Scientist: The target is Craniofacial development protein 2-like, from Diabrotica.

Target sequence: MLCVYALQTGLGENERRAFYDQLGEVLSDIPSKEKVIIGGDFNAHVGQSKAEYEAIHGGLGFGTTNEAGDDMLEFATALDMAIVNTFFKKRETQLITYKSGQHQSQIDYFMIRKEDIRECKDCKVIVSETVSQQHKLLVLDFEVKSETKPKYRKGPQK

Starting binder: MPAYYAYQNKKGQLFFPVYDPEKKRLTIILVILTGKPIKINPEKNPEEWKKFSEELIEEVKKNQ

The predicted pose of the binder on its target:
Amino acid sequence: MLCVYALQTGLGENERRAFYDQLGEVLSDIPSKEKVIIGGDFNAHVGQSKAEYEAIHGGLGFGTTNEAGDDMLEFATALDMAIVNTFFKKRETQLITYKSGQHQSQIDYFMIRKEDIRECKDCKVIVSETVSQQHKLLVLDFEVKSETKPKYRKGPQK
Amino acid sequence: MPAYYAYQNKKGQLFFPVYDPEKKRLTIILVILTGKPIKINPEKNPEEWKKFSEELIEEVKKNQ
């Protein structure tokens, strides 16, 4: 079974800890044989290089690492979840997920069980002008080896 | 290719898993908020939602 989670953090230090505790609980309830894809706004800078996180960071991120990013990287390491964006070499416009004035950052990510990263074919940001407004889209292409209908759930919301 | 269960978080960010059974490929589209929230309710406005999702998916496929 393939589980897909959409989530949002955007929280202070104490709220971030509670969020990752709840997310870890959700993941522990999912059988390890099931594939899991998590996506959303983590409001965290995991940085350009993998540093000590080489098991779950591909070394192809953007910018510098912040405190929220360290928390995300520690969580990813503890749960064996790869940060998918960081595994694909892209130009900066395809890595940046947030832009406000002069500020640009990568804060939206996909995470997947690290053993499943090989099934990710691509991960990039594109700009879309659908219907009436321009949107940035974070797009993951994943190869499915069995007939599996995607199932998605809300992540922790606090 | 049918549009599927879009999911919107509290910030209005949309999440589209799109499955192609012939290619055995799952494309997951996360709509990043850069402006106005998307206000289409798939339960209340199913035809508007269908049009939006089909156009979005087609545009993503052009970038594949």
């Amino acid at each position: 079974m393939l589980c897909v989670y959409a989530l949002q953090t955007g929280l202070g230090e104490n709220e971030r800890r509670a969020f990752y505790d709840q997310l870890g609980e959700v993941l522990s309830d999912i059988p390890s044989k099931e594939k899991v894809i998590i996506g959303g706004d983590f409001n965290a800078h995991v940085g350009q290089s993998k540093a000590e996180y080489e098991a779950i960071h591909g070394g192809l991120g953007f910018g510098t690492t912040n405190e929220a990013g360290d928390d995300m990287l520690e969580f990813a390491t503890a749960l064996d979840m790869a940060i998918v964006n960081t595994f694909f070499k892209k130009r900066e416009t395809q890595l940046i997920t947030y832009k406000s004035g002069q500020h640009q950052s990568q804060i939206d990510y996909f995470m997947i069980r690290k053993e499943d990263i090989r099934e990710c074919k691509d991960c990039k940001v594109i700009v879309s002008e659908t219907v009436s407004q321009q949107h940035k889209l974070l797009v993951l292409d994943f190869e499915v080896k069995s007939e599996t209908k995607p199932k998605y759930r809300k992540g922790p919301q606090k | 290719m049918p549009a599927y269960y879009a999911y919107q978080n509290k910030k209005g960010q949309l999440f589209f898993p799109v499955y192609d059974p012939e290619k055995k490929r799952l494309t997951i589209i996360l709509v990043i908020l850069t402006g106005k929230p998307i206000k289409i309710n798939p339960e209340k406005n199913p035809e508007e939602w269908k049009k939006f999702s089909e156009e979005l998916i087609e545009e993503v496929k052009k970038n594949q």

All structures and binding effects here are computed, not measured.

Can you tell me whether the binder edits L26R/K36R/F52Q/L56I improve or worsen binding?

Colleague: They are predicted to worsen it greatly, leaving no reliable pose. In the starting binder, our baseline, strand residue L26 lies against target L2 and V144, while helix residues F52 and L56 cover target T130, V131 and L137. Putting charged or polar groups into these largely nonpolar contacts may be the cost, though no edit is isolated.

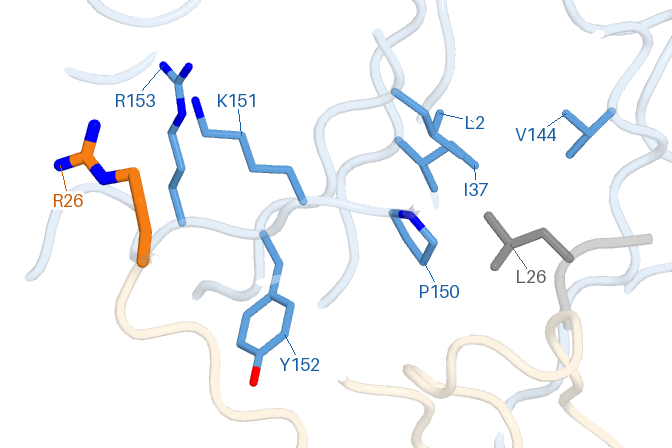
L26R laid onto the earlier pose near target L2, V144 and P150, with the old side chain gray, the new one orange and target residues blue. Only one of the repeated predictions is pictured each time, with dashes for its possible hydrogen bonds; the text follows the consensus of the predictions, so the two can differ.

Scientist: What is the binding consequence of Y19F/I28V?

Colleague: Improvement, as predicted. Without its hydroxyl, the binder's strand residue 19 keeps target V144 and adds S146 and E147. The smaller V28 gives up side-chain contact with target I37 and L140, but retains F110 and its backbone hydrogen bond to L140. Either edit could be responsible, and both enter the baseline.

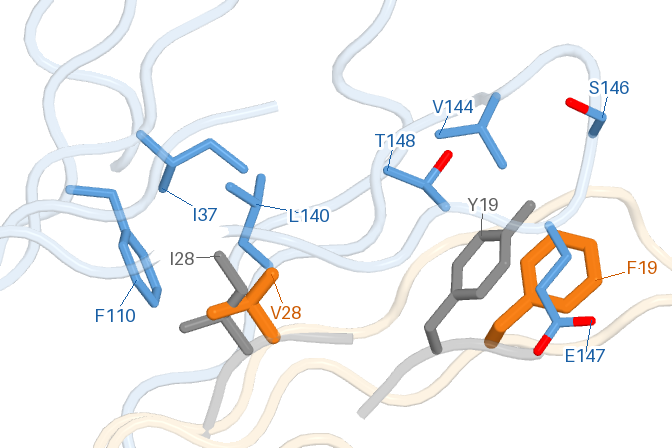
Y19F and I28V with target F110, L140, V144, S146 and E147.

Scientist: After F15R/I38W, does the binder hold the target more or less avidly?

Colleague: Less avidly, the prediction suggests. The binder's F15 sits on a strand against target C3, V4, Y5, G39 and F110. Arginine instead touches target A6 and hydrogen-bonds to the G39 backbone, probably a poor trade for a ring on a hydrophobic surface. Tryptophan at binder loop position 38 also loses isoleucine's contact with target V131.

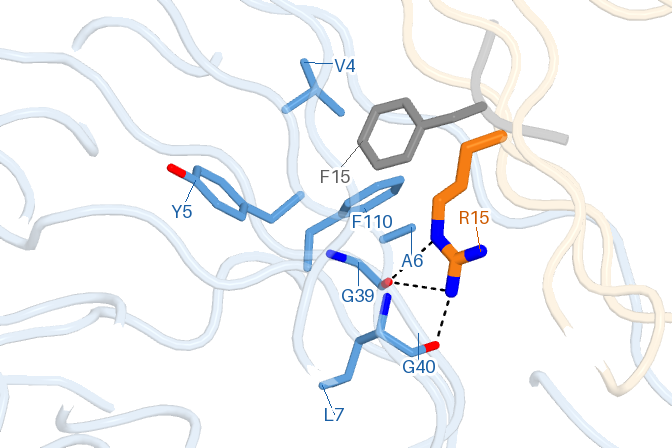
F15R with target V4, Y5, A6, G39 and F110.

Scientist: Does A3S/Y7E/N9D/P17V compromise binding relative to the baseline?

Colleague: No, it's a predicted improvement, and all four edits carry forward. The pose shifts. Binder E7 trades tyrosine's contacts with target Y5 and Y152 for a salt bridge to K154. Binder V17 exchanges target P150 for V4 while keeping Y152, and valine generally suits a strand better than proline. Binder S3 has no lasting contact, and D9 loses a hydrogen bond to target Q157. The credit can't be divided.

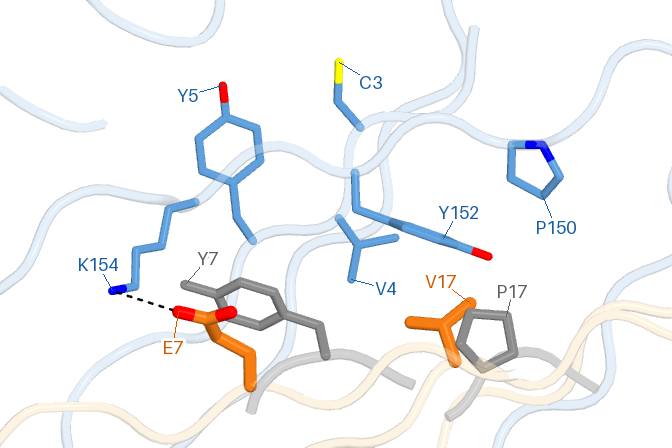
Y7E and P17V with target V4, Y5, P150, Y152 and K154.

Scientist: Does D9Y/F15V/V28Y/L30M improve or worsen binding?

Colleague: It worsens predicted binding severely, and no dependable complex emerges. Binder V28 and L30 belong to the strand that pairs with the target's, bonding through their backbones to L140 and L138. Tyrosine may crowd the space beside target I37 and F110, while shrinking binder F15 may uncover target V4 and A6.

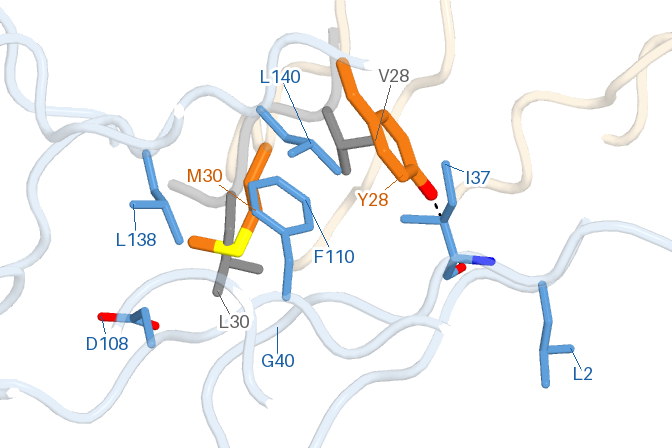
V28Y and L30M with target I37, G40, F110, L138 and L140.

Scientist: Give me a verdict on the effect of N63D/Q64W.

Colleague: Decline, in the model. At the end of the binder's helix, D63 keeps asparagine's contacts with target K124 and I126. W64, however, only grazes target D141, where glutamine makes a hydrogen bond. Losing that bond is a plausible cause, though the added negative charge may also matter.

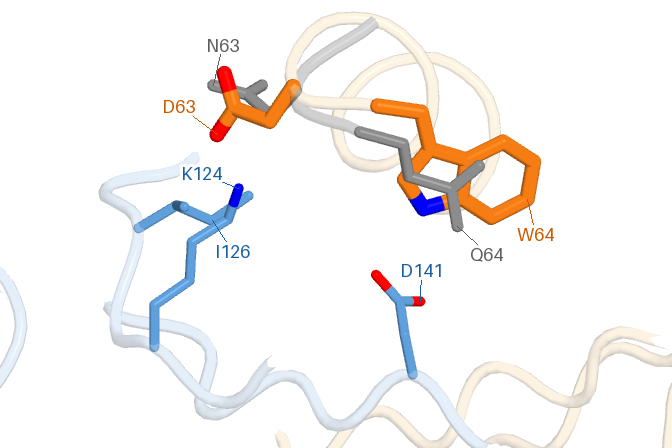
N63D and Q64W with target K124, I126 and D141.

Scientist: Is binding more or less avid after D9N/K36E?

Colleague: Apparently neither; predicted binding is about unchanged, so the baseline stays. Binder N9 gains a hydrogen bond to the backbone of target L7, but the salt bridge from binder E7 to target K154 disappears, perhaps offsetting it. Binder loop position 36 only skims target H135 with either charge.

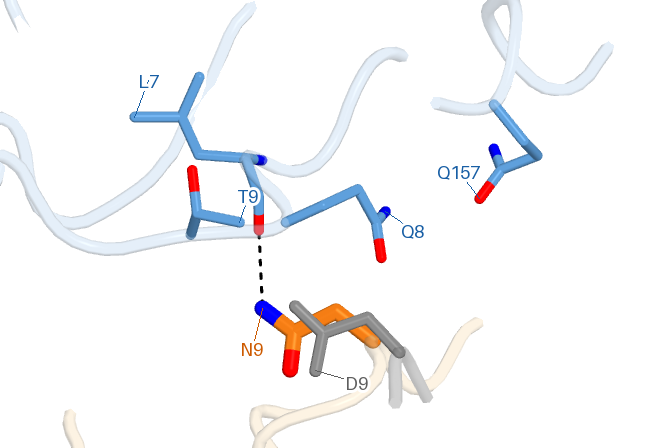
D9N with target L7, Q8 and Q157.

Scientist: Does V17L/V28K/K36R/E59F compromise binding?

Colleague: Yes, heavily: the prediction finds no trustworthy pose. In the baseline, helix residue E59 hydrogen-bonds to the target loop from S128 to T130, which a phenylalanine side chain cannot do. V28K also puts a charge where valine meets hydrophobic target I37 and F110. Either could contribute.

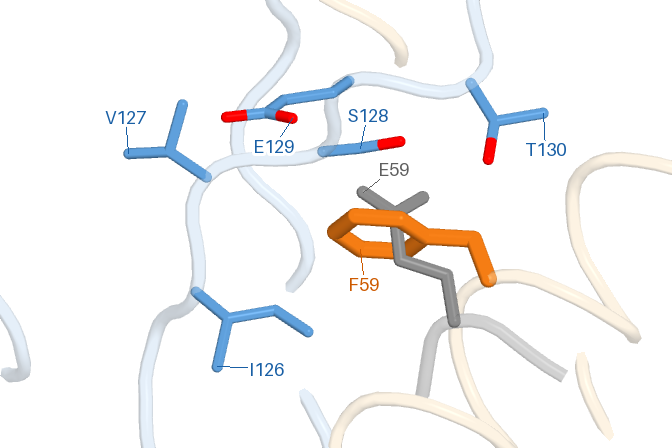
E59F laid onto the earlier pose beside target S128, E129 and T130.

Scientist: Is K10E/V60S better or worse for binding?

Colleague: Neither; it looks neutral in the model and isn't kept. Binder loop position 10 stays on the fringe of target Q157. On the binder's helix, serine still touches target V139 as valine does, suggesting that position 60 tolerates a small polar side chain.

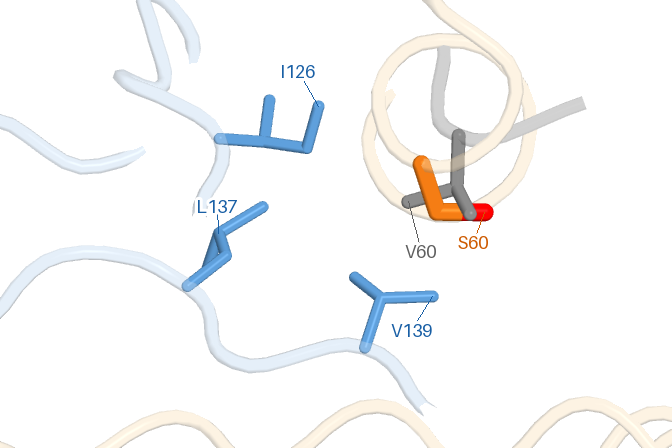
V60S with target I126, L137 and V139.

Scientist: How would you sum up Q13I/L56W?

Colleague: Decline, by prediction. Binder I13 adds contact along target A6, L7 and Q8, and W56 keeps target L137 while swapping T130 for V131. Yet binder I29, V31 and I32 lose contacts with target L137, H135 and T97. The bulky tryptophan may be disturbing the neighbouring strand.

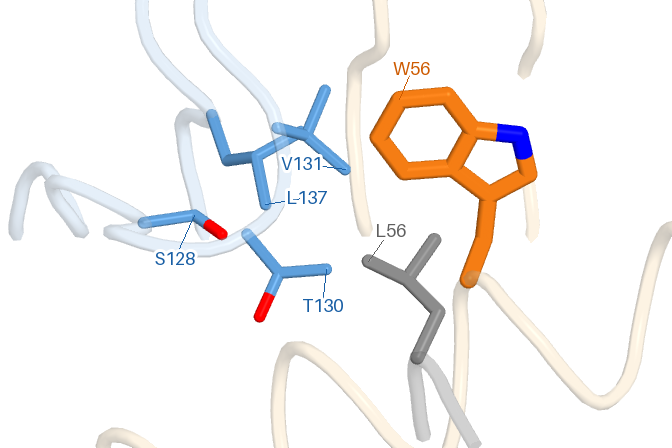
L56W with target T130, V131 and L137.

Scientist: With E7L/I38T/E59Q/V60M, does the binder bind more or less avidly?

Colleague: Less avidly, it's predicted, and the pose moves. Binder L7 reaches target V4, P150 and Y152 but cannot form the K154 salt bridge. Binder Q59 still touches target S128 yet loses glutamate's hydrogen bonds, perhaps because those favor a carboxylate. Binder T38 and M60 also let go of target V131 and V139, respectively.

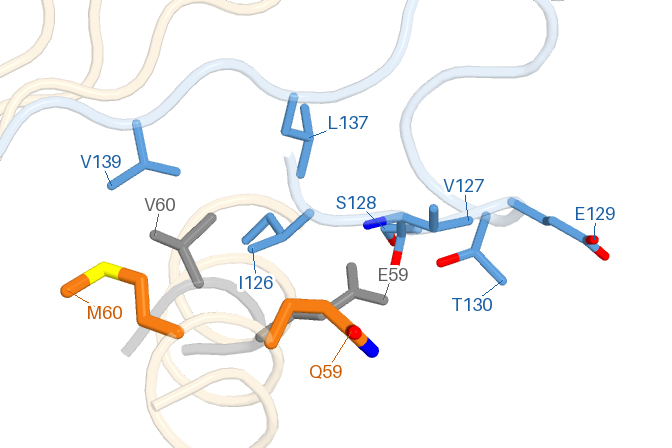
E59Q and V60M with target I126, S128, E129, T130 and V139.

Scientist: Is binding compromised by F19V/V28Y/I29T/L56F?

Colleague: Yes, drastically in the prediction, with no credible docking arrangement. The edits remove the binder ring lying on target V144 and P150, and alter I29 and L56, both against target L137. This is also another failure with a long or bulky residue at binder position 28, which suggests limited room without proving it.

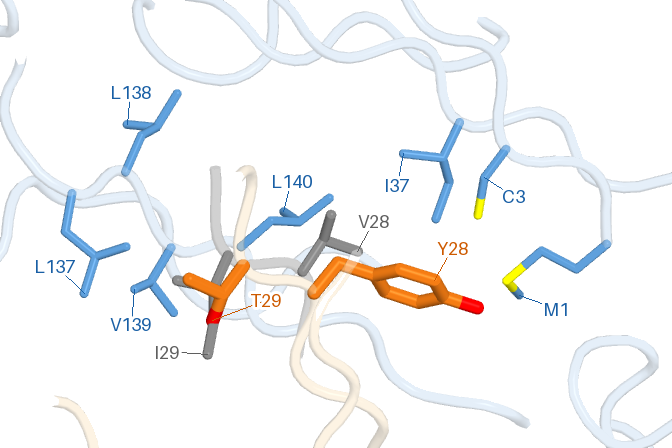
V28Y and I29T with target I37, L137, L138 and L140.

Scientist: Can you tell me whether L26F/E59W helps or hurts?

Colleague: It is expected to hurt. Binder F26 keeps leucine's contacts with target L2, F142 and P150 and adds V144 and Y152. But W59 replaces glutamate's hydrogen-bond network with a bond to the target V127 backbone. That loss may outweigh the extra packing, and the binder's salt bridge to target K154 goes too.

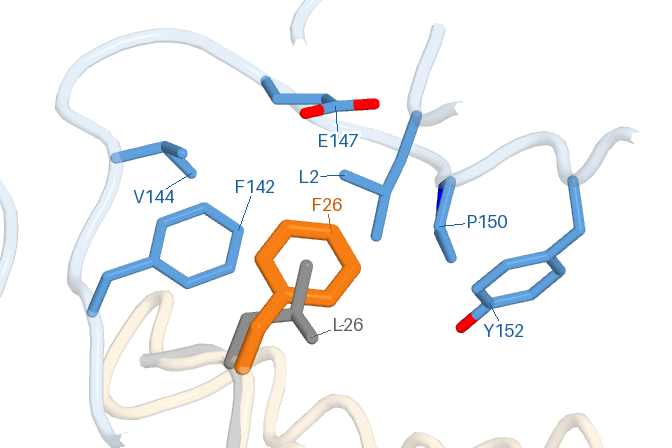
L26F with target L2, F142, V144, P150 and Y152.

Scientist: A verdict on the binding consequence of L26Y/E55K?

Colleague: None, as modelled, so the baseline stands. Binder Y26 loses target L2 but keeps its backbone bond to F142, touches V144 and P150, and hydrogen-bonds to the T148 backbone. Helix residue K55 settles against target T130. A ring at 26 seems acceptable, which points toward E59W as the previous variant's problem.

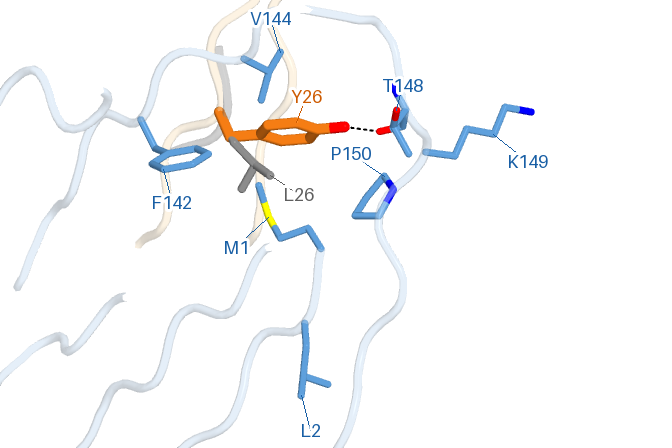
L26Y with target L2, F142, V144, T148 and P150.

Scientist: After E7Y/F19Y, is the target bound more or less avidly?

Colleague: Apparently neither; the computed binding is similar, and the baseline holds. Both edits restore starting residues. Binder Y7 swaps the target K154 salt bridge for contact with Y152, and Y19 keeps target V144 while exchanging P150 for E147. So the earlier gains may not hinge on E7 or F19.

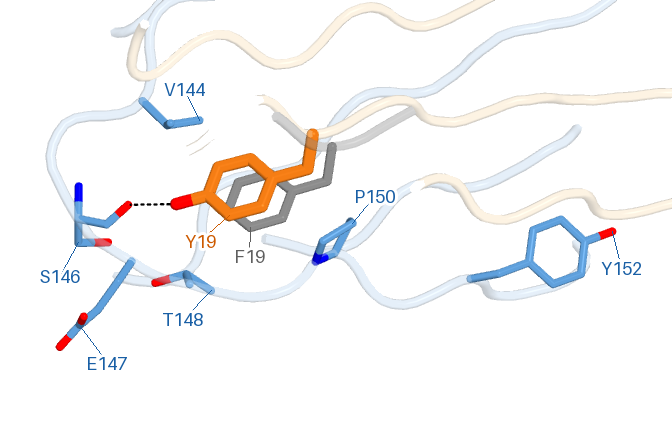
F19Y with target V144, E147, P150 and Y152.

Scientist: Does T34N/N63H compromise binding against the baseline?

Colleague: No, predicted binding improves, and both edits join the baseline. Binder loop position 34 still only brushes target Q134 and H135, while H63 keeps target I126 but loses a backbone hydrogen bond to K124. Farther away, binder F19 gains target E147 and T148, and binder K24 gains E147. The edited residues' own contacts don't explain the gain.

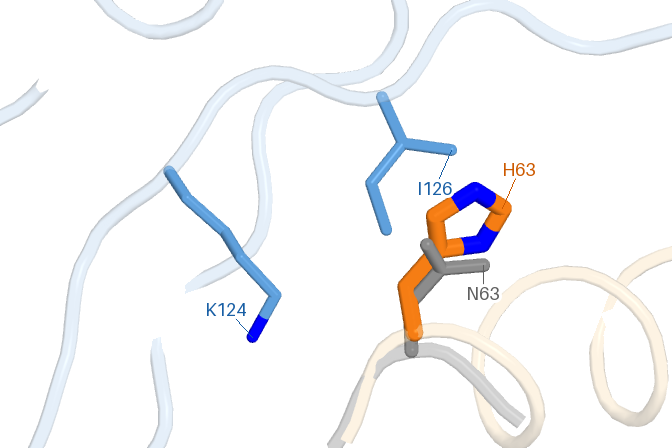
N63H with target K124 and I126.

Scientist: Does F15L/V60T improve or worsen things?

Colleague: It worsens predicted binding substantially. Binder L15 keeps target V4 and trades A6 for Y5, while T60 retains target I126 and V139. Elsewhere, binder Q64 loses its hydrogen bond to target D141. Since serine is tolerated at 60, losing the ring at 15 is the likelier cause.

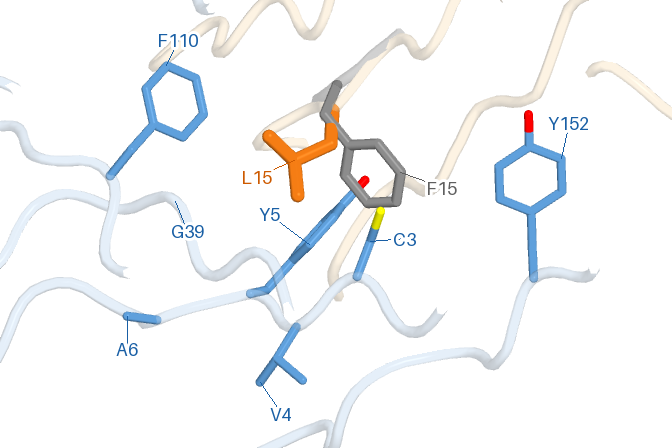
F15L with target V4, Y5 and A6.

Scientist: And the consequence of F15Y/V60I?

Colleague: Decline, according to the prediction. Binder Y15 still meets target V4 and A6, and I60 still meets target I126 and V139, so the contacts don't explain it. The added hydroxyl or the larger helix residue may fit less well.

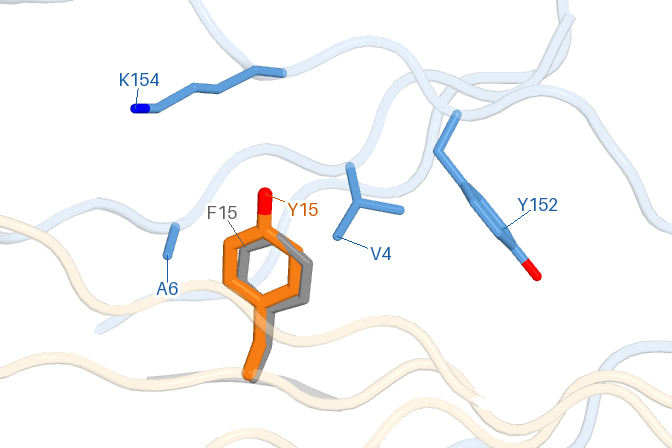
F15Y with target V4, A6 and Y152.

Scientist: Which design comes out best overall?

Colleague: The one carrying A3S/Y7E/N9D/P17V/Y19F/I28V/T34N/N63H. It is predicted to bind far better than the start, with a confidently modelled interface.

Final binder: MPSYYAEQDKKGQLFFVVFDPEKKRLTVILVILNGKPIKINPEKNPEEWKKFSEELIEEVKKHQ

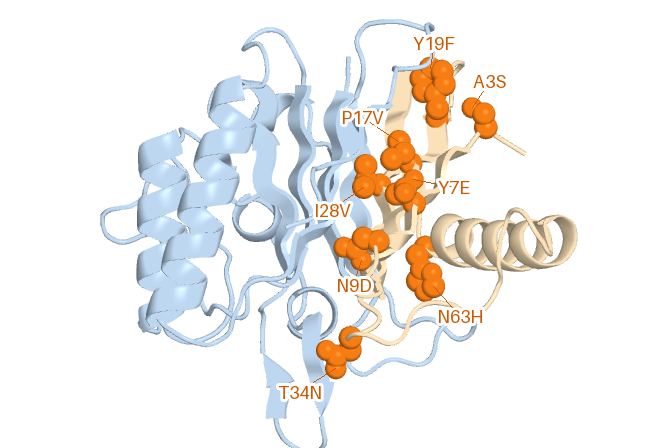
The final complex, with the target pale blue, the binder pale orange and side chains that differ from the start as orange spheres.

Scientist: What does this target want from a binder?

Colleague: The predictions favor a strand whose positions 24, 26, 28 and 30 pair through the backbone with target V144, F142, L140 and L138. They favor leucine or tyrosine at binder 26, compact valine at 28 and leucine at 30, the last two against target F110. Alongside, binder 15 does best as phenylalanine over target V4 and A6, and 19 as an aromatic beside target V144.

On the binder's helix, they favor keeping F52 and L56 against target T130, V131 and L137, and E59 for hydrogen bonds to the target's S128 to T130 loop. Binder H63 rests on target I126, and binder T27 and Q64 hydrogen-bond to target D141. Binder positions 7, 9, 10 and 36 look more forgiving.

Avoid bulk or charge at binder 28, arginine at 26, and replacing F15, L56 or E59. Every variant with such an edit is predicted to bind worse, though each also carries other edits.